The starting design was a 113-residue nanobody (VHH) directed at a bacterial DUF4878 domain-containing protein, of which the sequence below may be a single domain. All structures and binding effects described here were computed rather than measured, so however plausible, they remain predictions.

Target: MKKLFLIFILSIPLSFFAQTARDINVIIQKTVDLHALKAYFNDEEKSGDIPIIIINDDKIPNNLIVFKFNKRVKVMSFGEIETFKNMSQKNLDSYFVFEIIEFKGDEVKIKASFRKNEPIAINVSMKKENNDWKIVDSKAG

Starting nanobody: QVQLQESGGGLVQAGGSLRLSCAASGNILSIDTMGWYRQAPGKEREFVAAISPRGSALYADSVKGRFTISRDNAKNTVYLQMNSLKPEDTAVYYCASGGKRYWGQGTQVTVSS

Here is the predicted structure of the unmutated complex.
């Protein structure tokens, strides 16, 4: 019994972490690509003059690979944003904050916001079907 | 105390490449953003590129797609790979910390047509 528990514990954490990171990557990609968000992006965001950023916190995998407008989205802490603003004088206020990513079985609920100033609230739920996440409900605004 | 030392500058023909290095004394690269600035004669010092401890990079619009900033923590060194150089890139290039407290002495880059 104790050996079986150790084998399962060691396997489950490793497999679970790899699966969760991939799931979070897909979920975040679908969230930034929500149809409801499309009208909120401005021309400077679309062109890449203002980079799109995802705030790095405990919910965001270190190796997140997400794209928007054919560019890789930057993953940055608030401290890194402040330093880059001071060095470059660039606008770095177009960031997503993922406030809640809550898994319940094969479902996930996401609460996020976009931009520093007048943030756009984002609420989305998804259900996992055949190793894919399908949007069940979404709202932006 | 932190000391920054640039190297790799020189004379190059337009369209050519150079790699600048910024060696740091002390363990600043693991905890601070590092960057490159440049100053042409008679002009103000301008931002070129920066890289965070996590490896996120940001570039001035004038160098995007031609320059690449990178870091090597084992060597405590930041690099600037400069490709497709133009005469307008002629300047003294400075390495700096993110708070602009520490600066190198600069390395001259001259791009001839």
């Amino acid at each position: 019994m104790k050996k079986l528990f150790l084998i399962f514990i060691l396997s489950i954490p490793l497999s679970f972490f790899a699966q969760t990171a991939r799931d979070i990557n897909v979920i975040i990609q679908k969230t930034v690509d929500l149809h409801a968000l499309k009208a909120y992006f401005n021309d400077e965001e679309k062109s890449g003059d203002i980079p799109i950023i995802i705030i790095n916190d405990d919910k965001i995998p270190n190796n997140l690979i997400v794209f928007k407008f054919n560019k890789r989205v930057k993953v940055m802490s608030f401290g890194e944003i402040e330093t880059f603003k001071n060095m470059s004088q660039k606008n770095l206020d177009s960031y997503f904050v993922f406030e809640i990513i809550e898994f319940k079985g094969d479902e996930v609920k996401i609460k996020a916001s976009f931009r520093k100033n007048e943030p756009i609230a984002i609420n989305v739920s998804m259900k996992k079907e055949n190793n894919d996440w399908k949007i069940v409900d979404s709202k932006a605004g | 105390q932190v000391q920054l030392q640039e190297s790799g500058g020189g004379l190059v023909q337009a369209g050519g490449s150079l790699r600048l290095s910024c060696a740091a004394s002390g363990n600043i690269l693991s905890i601070d953003t590092m960057g490159w600035y440049r100053q042409a004669p008679g002009k103000e010092r301008e931002f070129v590129a920066a890289i965070s401890p996590r490896g996120s990079a940001l570039y001035a619009d004038s160098v995007k797609g031609r320059f690449t900033i990178s870091r090597d923590n084992a060597k405590n060194t930041v690099y600037l790979q400069m490709n497709s150089l133009k005469p307008e890139d002629t300047a003294v290039y400075y390495c700096a910390s993110g708070g602009k407290r520490y600066w190198g002495q600069g390395t001259q880059v001259t791009v001839s047509s």

Numbering runs sequentially along each chain and follows no antibody scheme. The nanobody sat against a helical stretch of the target, using framework residues as well as its CDR loops. Binder Thr33, Tyr37, Phe47 and Ala50 gathered around target Met87, while binder Thr33, Ala50, Ser52 and Leu58 met target Phe84. CDR2 also hydrogen-bonded to a target strand at Lys74 and Val75, and framework Asp61 formed a salt bridge with target Lys90.

## Round 1: p.Ser56Asn

Ser56, in CDR2, hydrogen-bonded to the backbone of target Val75. The modelled interface after p.Ser56Asn was plausibly more stable, and the replacement was carried forward.

Asparagine kept that bond, added one to target Glu80 and lay against target Met76 and Phe84. A longer polar side chain probably spanned the space between strand and helix better, although no single contact could be credited.

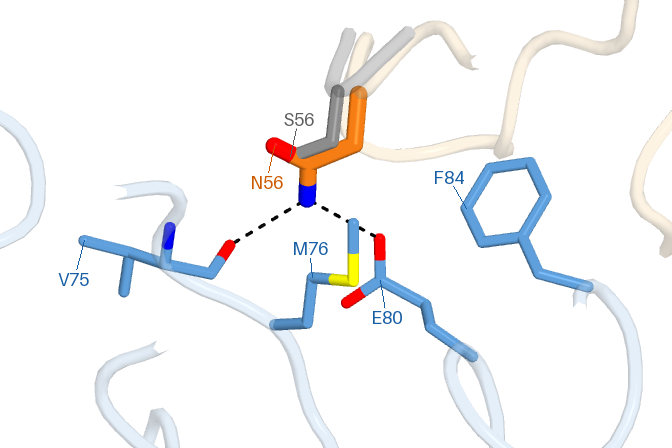
Close-up of p.Ser56Asn, with the old side chain in gray, the new one in orange, and target Val75, Met76, Glu80 and Phe84 in blue. Each close-up shows one of several predicted models, with close polar atoms joined by dashes; the text goes by what most predictions agree on, which may be fewer bonds.

## Round 2: p.Thr33Ser + p.Ser52Phe + p.Ala96Arg

Thr33, in CDR1, rested against target Thr83, Phe84 and Met87. Ser52, in CDR2, hydrogen-bonded to target Glu80 and touched Phe84, while Ala96, in CDR3, had no lasting contact. When these replacements were introduced, the prediction was much looser binding than for the best design so far, and they were dropped.

Ser33 only grazed target Thr83 and Met87, as Arg96 did Asn86 and Met87. Phe52 met target Met76, Glu80, Thr83 and Phe84, but binder Ala50 lost Phe84 and binder Asn56 lost Met76. The ring may have crowded its neighbours, though the three effects could not be separated.

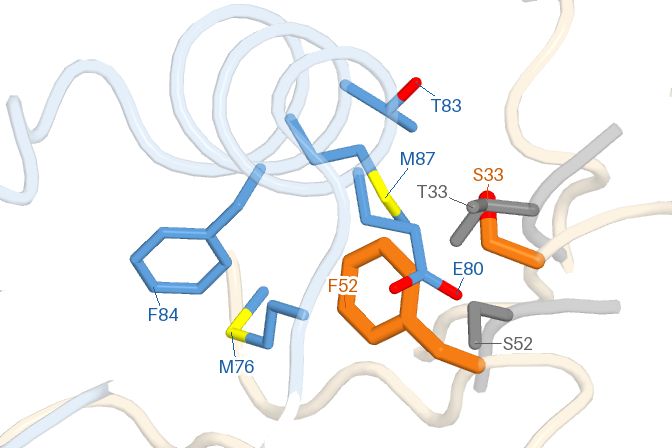
The replacements p.Ser52Phe + p.Thr33Ser beside target Met76, Glu80, Thr83, Phe84 and Met87.

## Round 3: p.Gly35Ser + p.Ser52Asn + p.Leu58Phe

Gly35, in CDR1, brushed target Met87, and Ser52 bonded to target Glu80. Leu58, in CDR2, lay against target Phe84, Lys90 and Leu92. The predicted outcome was a large loss of affinity, so the best design so far stood.

The variant could not be placed reliably on the target, leaving no contacts to interpret. Every replacement added bulk, which made crowding one possible cause.

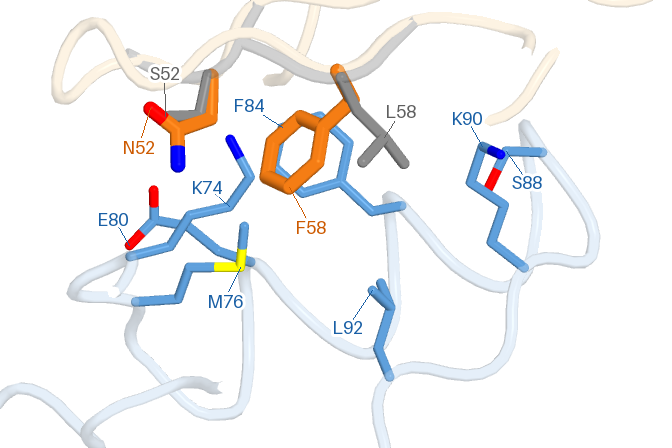
The replacements p.Leu58Phe + p.Ser52Asn, overlaid on the earlier design's pose, near target Glu80, Phe84, Lys90 and Leu92.

## Round 4: p.Thr33Ile

Thr33 touched target Thr83, Phe84 and Met87. In the binder, p.Thr33Ile was expected to leave affinity about intact, and it was not kept.

Isoleucine retained those partners and reached target Glu80, against which binder Arg54 stopped packing. Both threonine and isoleucine branch at the beta carbon, so shape perhaps mattered more here than the hydroxyl.

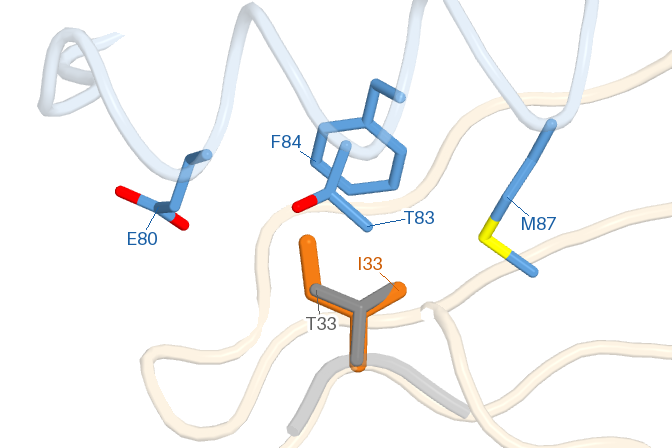
The replacement p.Thr33Ile beside target Glu80, Thr83, Phe84 and Met87.

## Round 5: p.Thr33Ile + p.Leu58Ile + p.Gly99Asp

Thr33 still faced the target helix, Leu58 touched target Phe84, Lys90 and Leu92, and Gly99, in CDR3, had no stable partner. Basically, this combination pushed predicted binding upward. It became the best design so far, with Asn56 retained.

Ile33 lay against target Glu80, Thr83 and Phe84, and binder Arg54 again eased away from Glu80. Ile58 kept target Phe84 and exchanged Lys90 and Leu92 for Met76, a reasonable partner for a hydrophobic side chain. Asp99 made no lasting contact. Since p.Thr33Ile alone had been neutral, the gain probably required at least one of the other replacements.

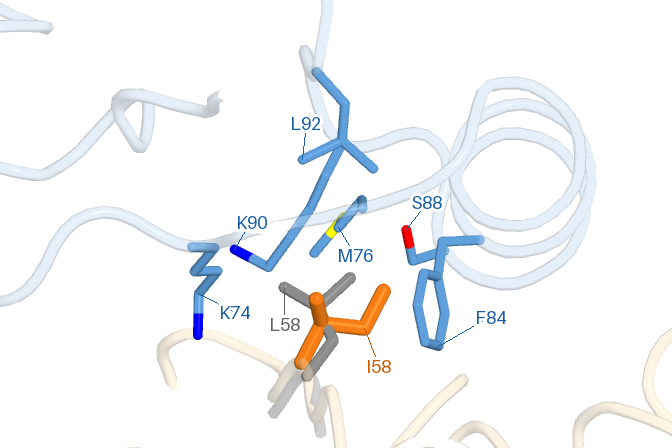
The replacement p.Leu58Ile among target Lys74, Met76, Phe84, Ser88, Lys90 and Leu92.

## Round 6: p.Ala57Thr

Ala57, in CDR2, hydrogen-bonded through its backbone to target Lys74. The p.Ala57Thr variant was predicted to bind on par with the best design so far, and was set aside.

The bond survived, presumably because it did not involve the side chain. Binder Ile33 gained contact with target Met87, while binder Tyr37 lost its hydrogen bond to the Met87 backbone.

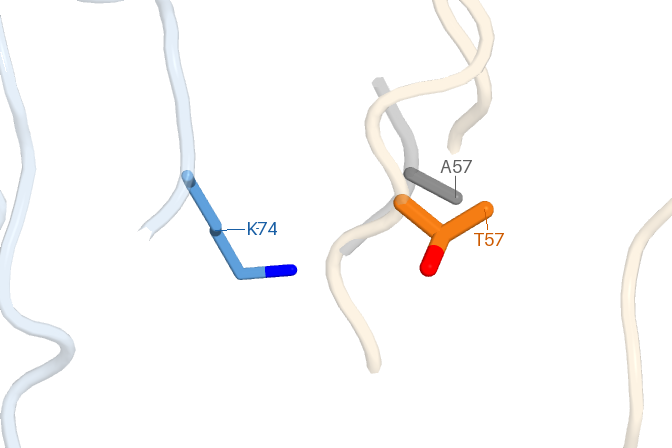
The replacement p.Ala57Thr next to target Lys74.

## Round 7: p.Arg54His

By now Arg54, in CDR2, only skimmed the target's Asn56, Asn62, Val75 and Glu80. The modelled interface after p.Arg54His was plausibly as stable as before, and arginine stayed.

Histidine made just a glancing contact with target Glu80. The long, positively charged arginine had apparently contributed little.

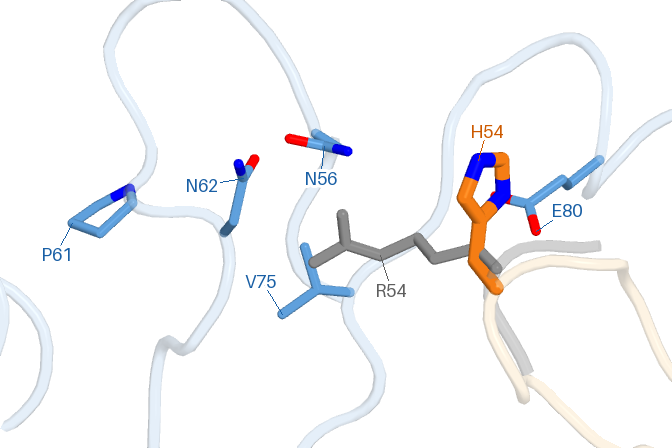
The replacement p.Arg54His near target Asn56, Pro61, Asn62, Val75 and Glu80.

## Round 8: p.Ile51Leu

Ile51, in CDR2, lightly touched target Phe84. When p.Ile51Leu was introduced, computed binding held steady, and the best design so far was unchanged.

Leucine touched Phe84 just as lightly, and binder Arg54 settled back against target Glu80. Exchanging similar hydrophobic residues probably mattered little at so marginal a contact.

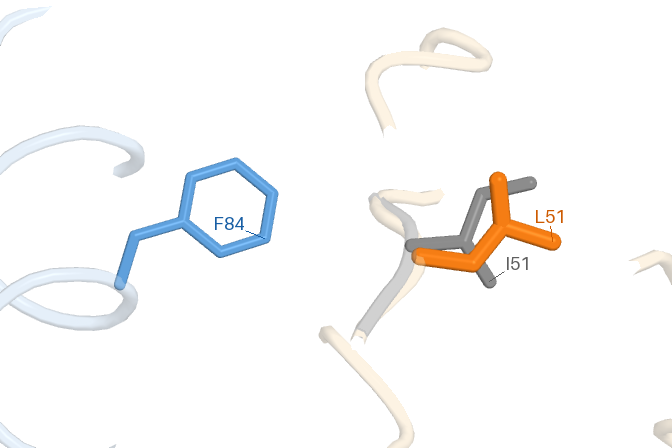
The replacement p.Ile51Leu beside target Phe84.

## Round 9: p.Ala50Val

Ala50, in CDR2, sat against target Phe84 and Met87. For p.Ala50Val, the predicted outcome was essentially no change in affinity, so alanine remained.

Valine kept both partners, and binder Lys100 gained contact with Met87. The site seemed to accept a little more bulk without rewarding it.

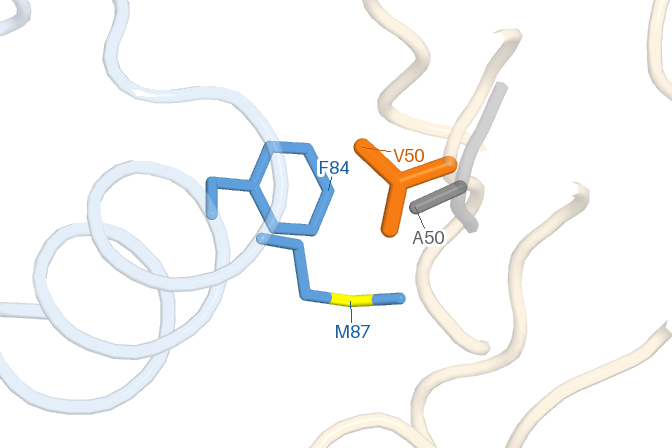
The replacement p.Ala50Val with target Phe84 and Met87.

## Round 10: p.Gly35Ala

Gly35 made only faint contact with target Met87. In the binder, p.Gly35Ala was expected to lower affinity sharply, and it was discarded.

The new methyl group pressed against Met87, and binder Tyr37 lost both its packing and its hydrogen bond there. Binder Ile33 traded target Glu80 for Met87. Glycine probably left the room that Met87 needed to lie beside Tyr37. Round 6 had lost the same hydrogen bond without a predicted penalty, so disturbed packing was the likelier cause.

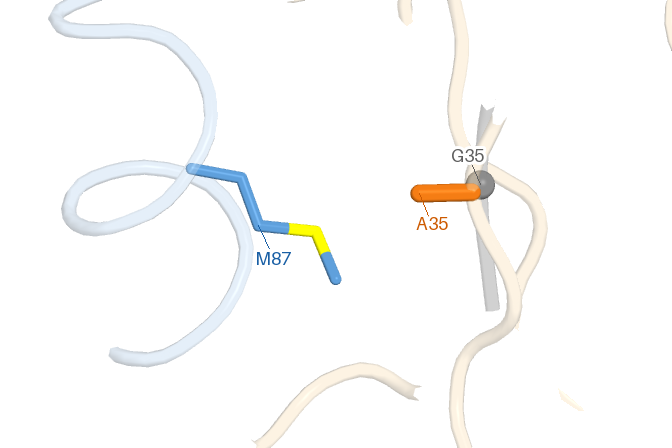
The replacement p.Gly35Ala next to target Met87.

## Round 11: p.Ser52Val + p.Asn56Ser + p.Ile58Asp

Binder Ser52 and Asn56 both hydrogen-bonded to target Glu80, and binder Asn56 and Ile58 both covered target Met76 and Phe84. Together, these replacements pushed predicted binding far downward, and none was kept.

Val52 still touched Glu80 and Phe84, and Ser56 held the target's Val75 backbone and met Lys74, but neither bonded to Glu80. Asp58 gave up Met76 while gaining a hydrogen bond to target Ser88 and a salt bridge with Lys90. Binder Arg54 also gained hydrogen bonds, whereas Tyr37 lost its own. The new polar contacts may not have repaid the lost packing and the cost of placing a charge beside Phe84, though no replacement was isolated.

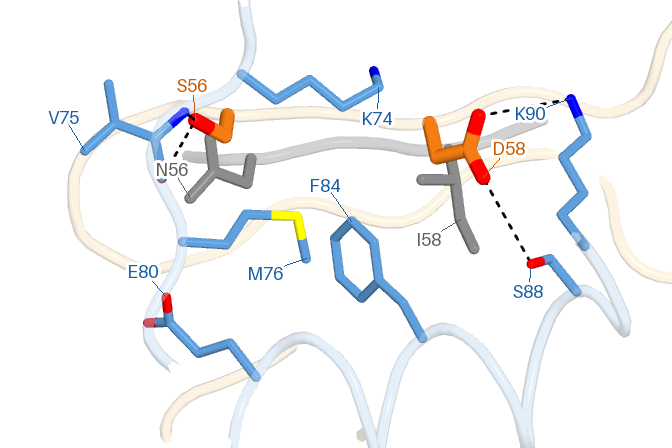
The replacements p.Ile58Asp + p.Asn56Ser among target Val75, Met76, Glu80, Phe84, Ser88 and Lys90.

## Round 12: p.Ile58Trp

Ile58 rested on target Met76 and Phe84. The p.Ile58Trp variant was predicted to bind far more weakly than the best design so far, and isoleucine stayed.

Tryptophan kept both partners and also reached target Pro51, Lys74, Lys90 and Leu92. However, binder Tyr37 lost its bond to target Met87, Ser52 its packing against target Glu80, and Asn56 its contact with target Met76. The large ring probably won its extra contacts by unsettling the surrounding fit.

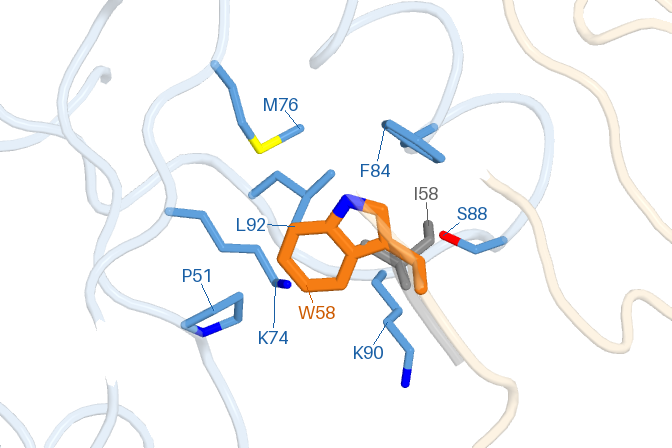
The replacement p.Ile58Trp among target Pro51, Lys74, Met76, Phe84, Lys90 and Leu92.

## Round 13: p.Ala50Met + p.Ala57Glu + p.Gly98Tyr

Ala50 touched target Phe84 and Met87, Ala57 bonded to target Lys74, and Gly98, in CDR3, grazed target Thr83 and Met87. The interface after these replacements was predicted to be far less stable, and they were dropped.

No dependable binding arrangement emerged. Large side chains at binder positions 50 and 98 might have obstructed the helix, but there were no contacts to confirm this.

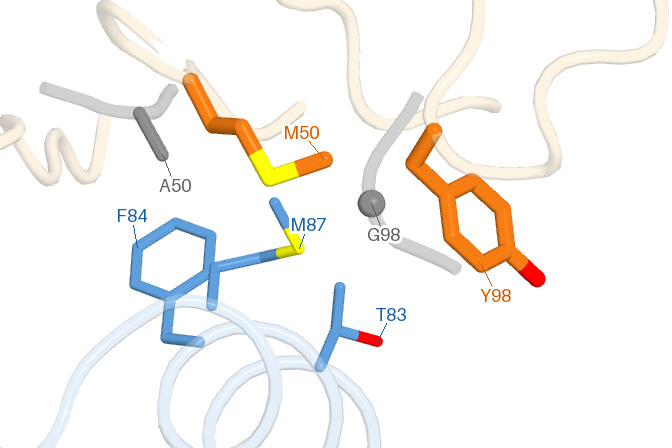
The replacements p.Ala50Met + p.Gly98Tyr beside target Thr83, Phe84 and Met87.

## Round 14: p.Ile33Leu + p.Gly98Leu + p.Lys100Phe

Ile33 lay against target Glu80, Thr83 and Phe84, and Gly98 brushed the helix. Lys100, in CDR3, hydrogen-bonded to the backbone of target Asn86. With these replacements introduced, computed binding was much looser, so the best design so far stood.

Again the binder's placement was too uncertain to explain the result. Bulk at position 98 was a suspect shared with round 13, but it was never tested alone.

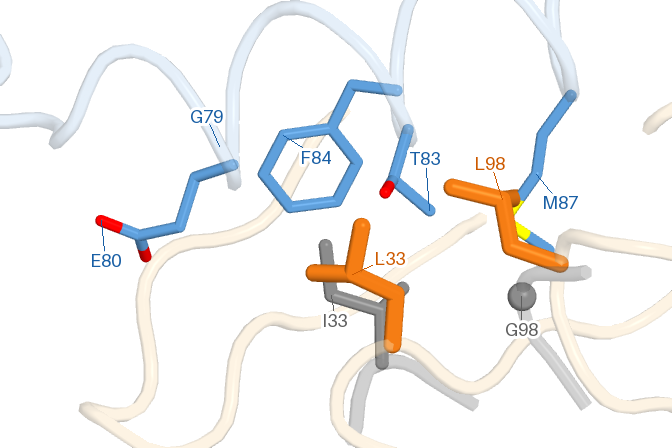
The replacements p.Ile33Leu + p.Gly98Leu, overlaid on the earlier design's pose, near target Gly79, Glu80, Thr83, Phe84 and Met87.

## Round 15: p.Ile33Val + p.Arg54His + p.Asn56Asp

Ile33 touched target Glu80, Thr83 and Phe84, and Arg54 made only light contacts. Binder Asn56 linked target Val75 and Met76 with Glu80 and Phe84. Basically, this combination moved predicted binding neither up nor down, and it was not adopted.

Val33 kept Thr83 and Phe84, and His54 grazed Glu80. Asp56 retained only the Val75 bond and added contact with target Lys74. Binder Ser52 let go of Glu80, while binder Lys64 gained a bond to the backbone of target Gly48. Either the Glu80 bonds were dispensable or the new contacts made up for them.

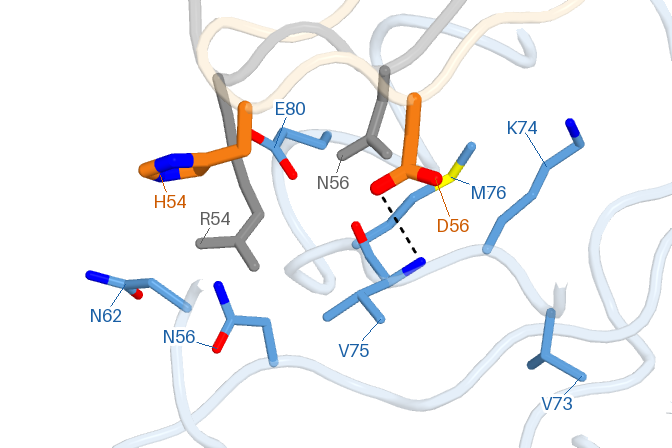
The replacements p.Asn56Asp + p.Arg54His near target Asn56, Asn62, Lys74, Val75, Met76 and Glu80.

## The final design and what the target wanted

The overall best was the round 5 design, p.Thr33Ile + p.Ser56Asn + p.Leu58Ile + p.Gly99Asp. It was predicted to bind far better than the start, and its interface was modelled with confidence.

Final nanobody: QVQLQESGGGLVQAGGSLRLSCAASGNILSIDIMGWYRQAPGKEREFVAAISPRGNAIYADSVKGRFTISRDNAKNTVYLQMNSLKPEDTAVYYCASGDKRYWGQGTQVTVSS

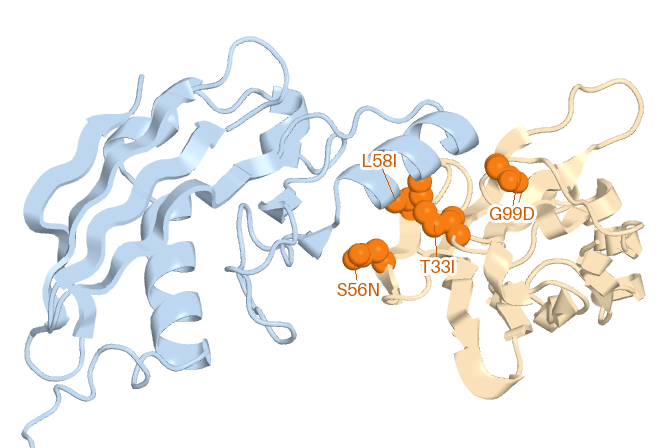
The whole final complex, with the target in pale blue, the binder in pale orange and the side chains that differ from the start as orange spheres.

The predictions favored a close, largely hydrophobic fit around target Met76, Phe84 and Met87. On the binder, this meant beta-branched residues at 33 and 58, alanine or valine at 50, and glycine at 35, apparently leaving room for Met87 beside the aromatic Tyr37 and Phe47. Asparagine at 56 was the only replacement that improved predicted binding alone. Small, polar Ser52 also appeared preferable, although it was only replaced in combinations. Around this core, binder Ala57 bonded to target Lys74, binder Tyr59 and Asp61 to target Lys90, and binder Lys100 to target Asn86.

Binder positions 51, 54 and 57 tolerated modest changes without benefit. The predictions disfavored even a methyl group at 35, tryptophan at 58, and combinations that replaced Ser52 or enlarged Gly98. Extra contacts at one position were a poor guide to predicted affinity when they came at the expense of the neighbouring fit.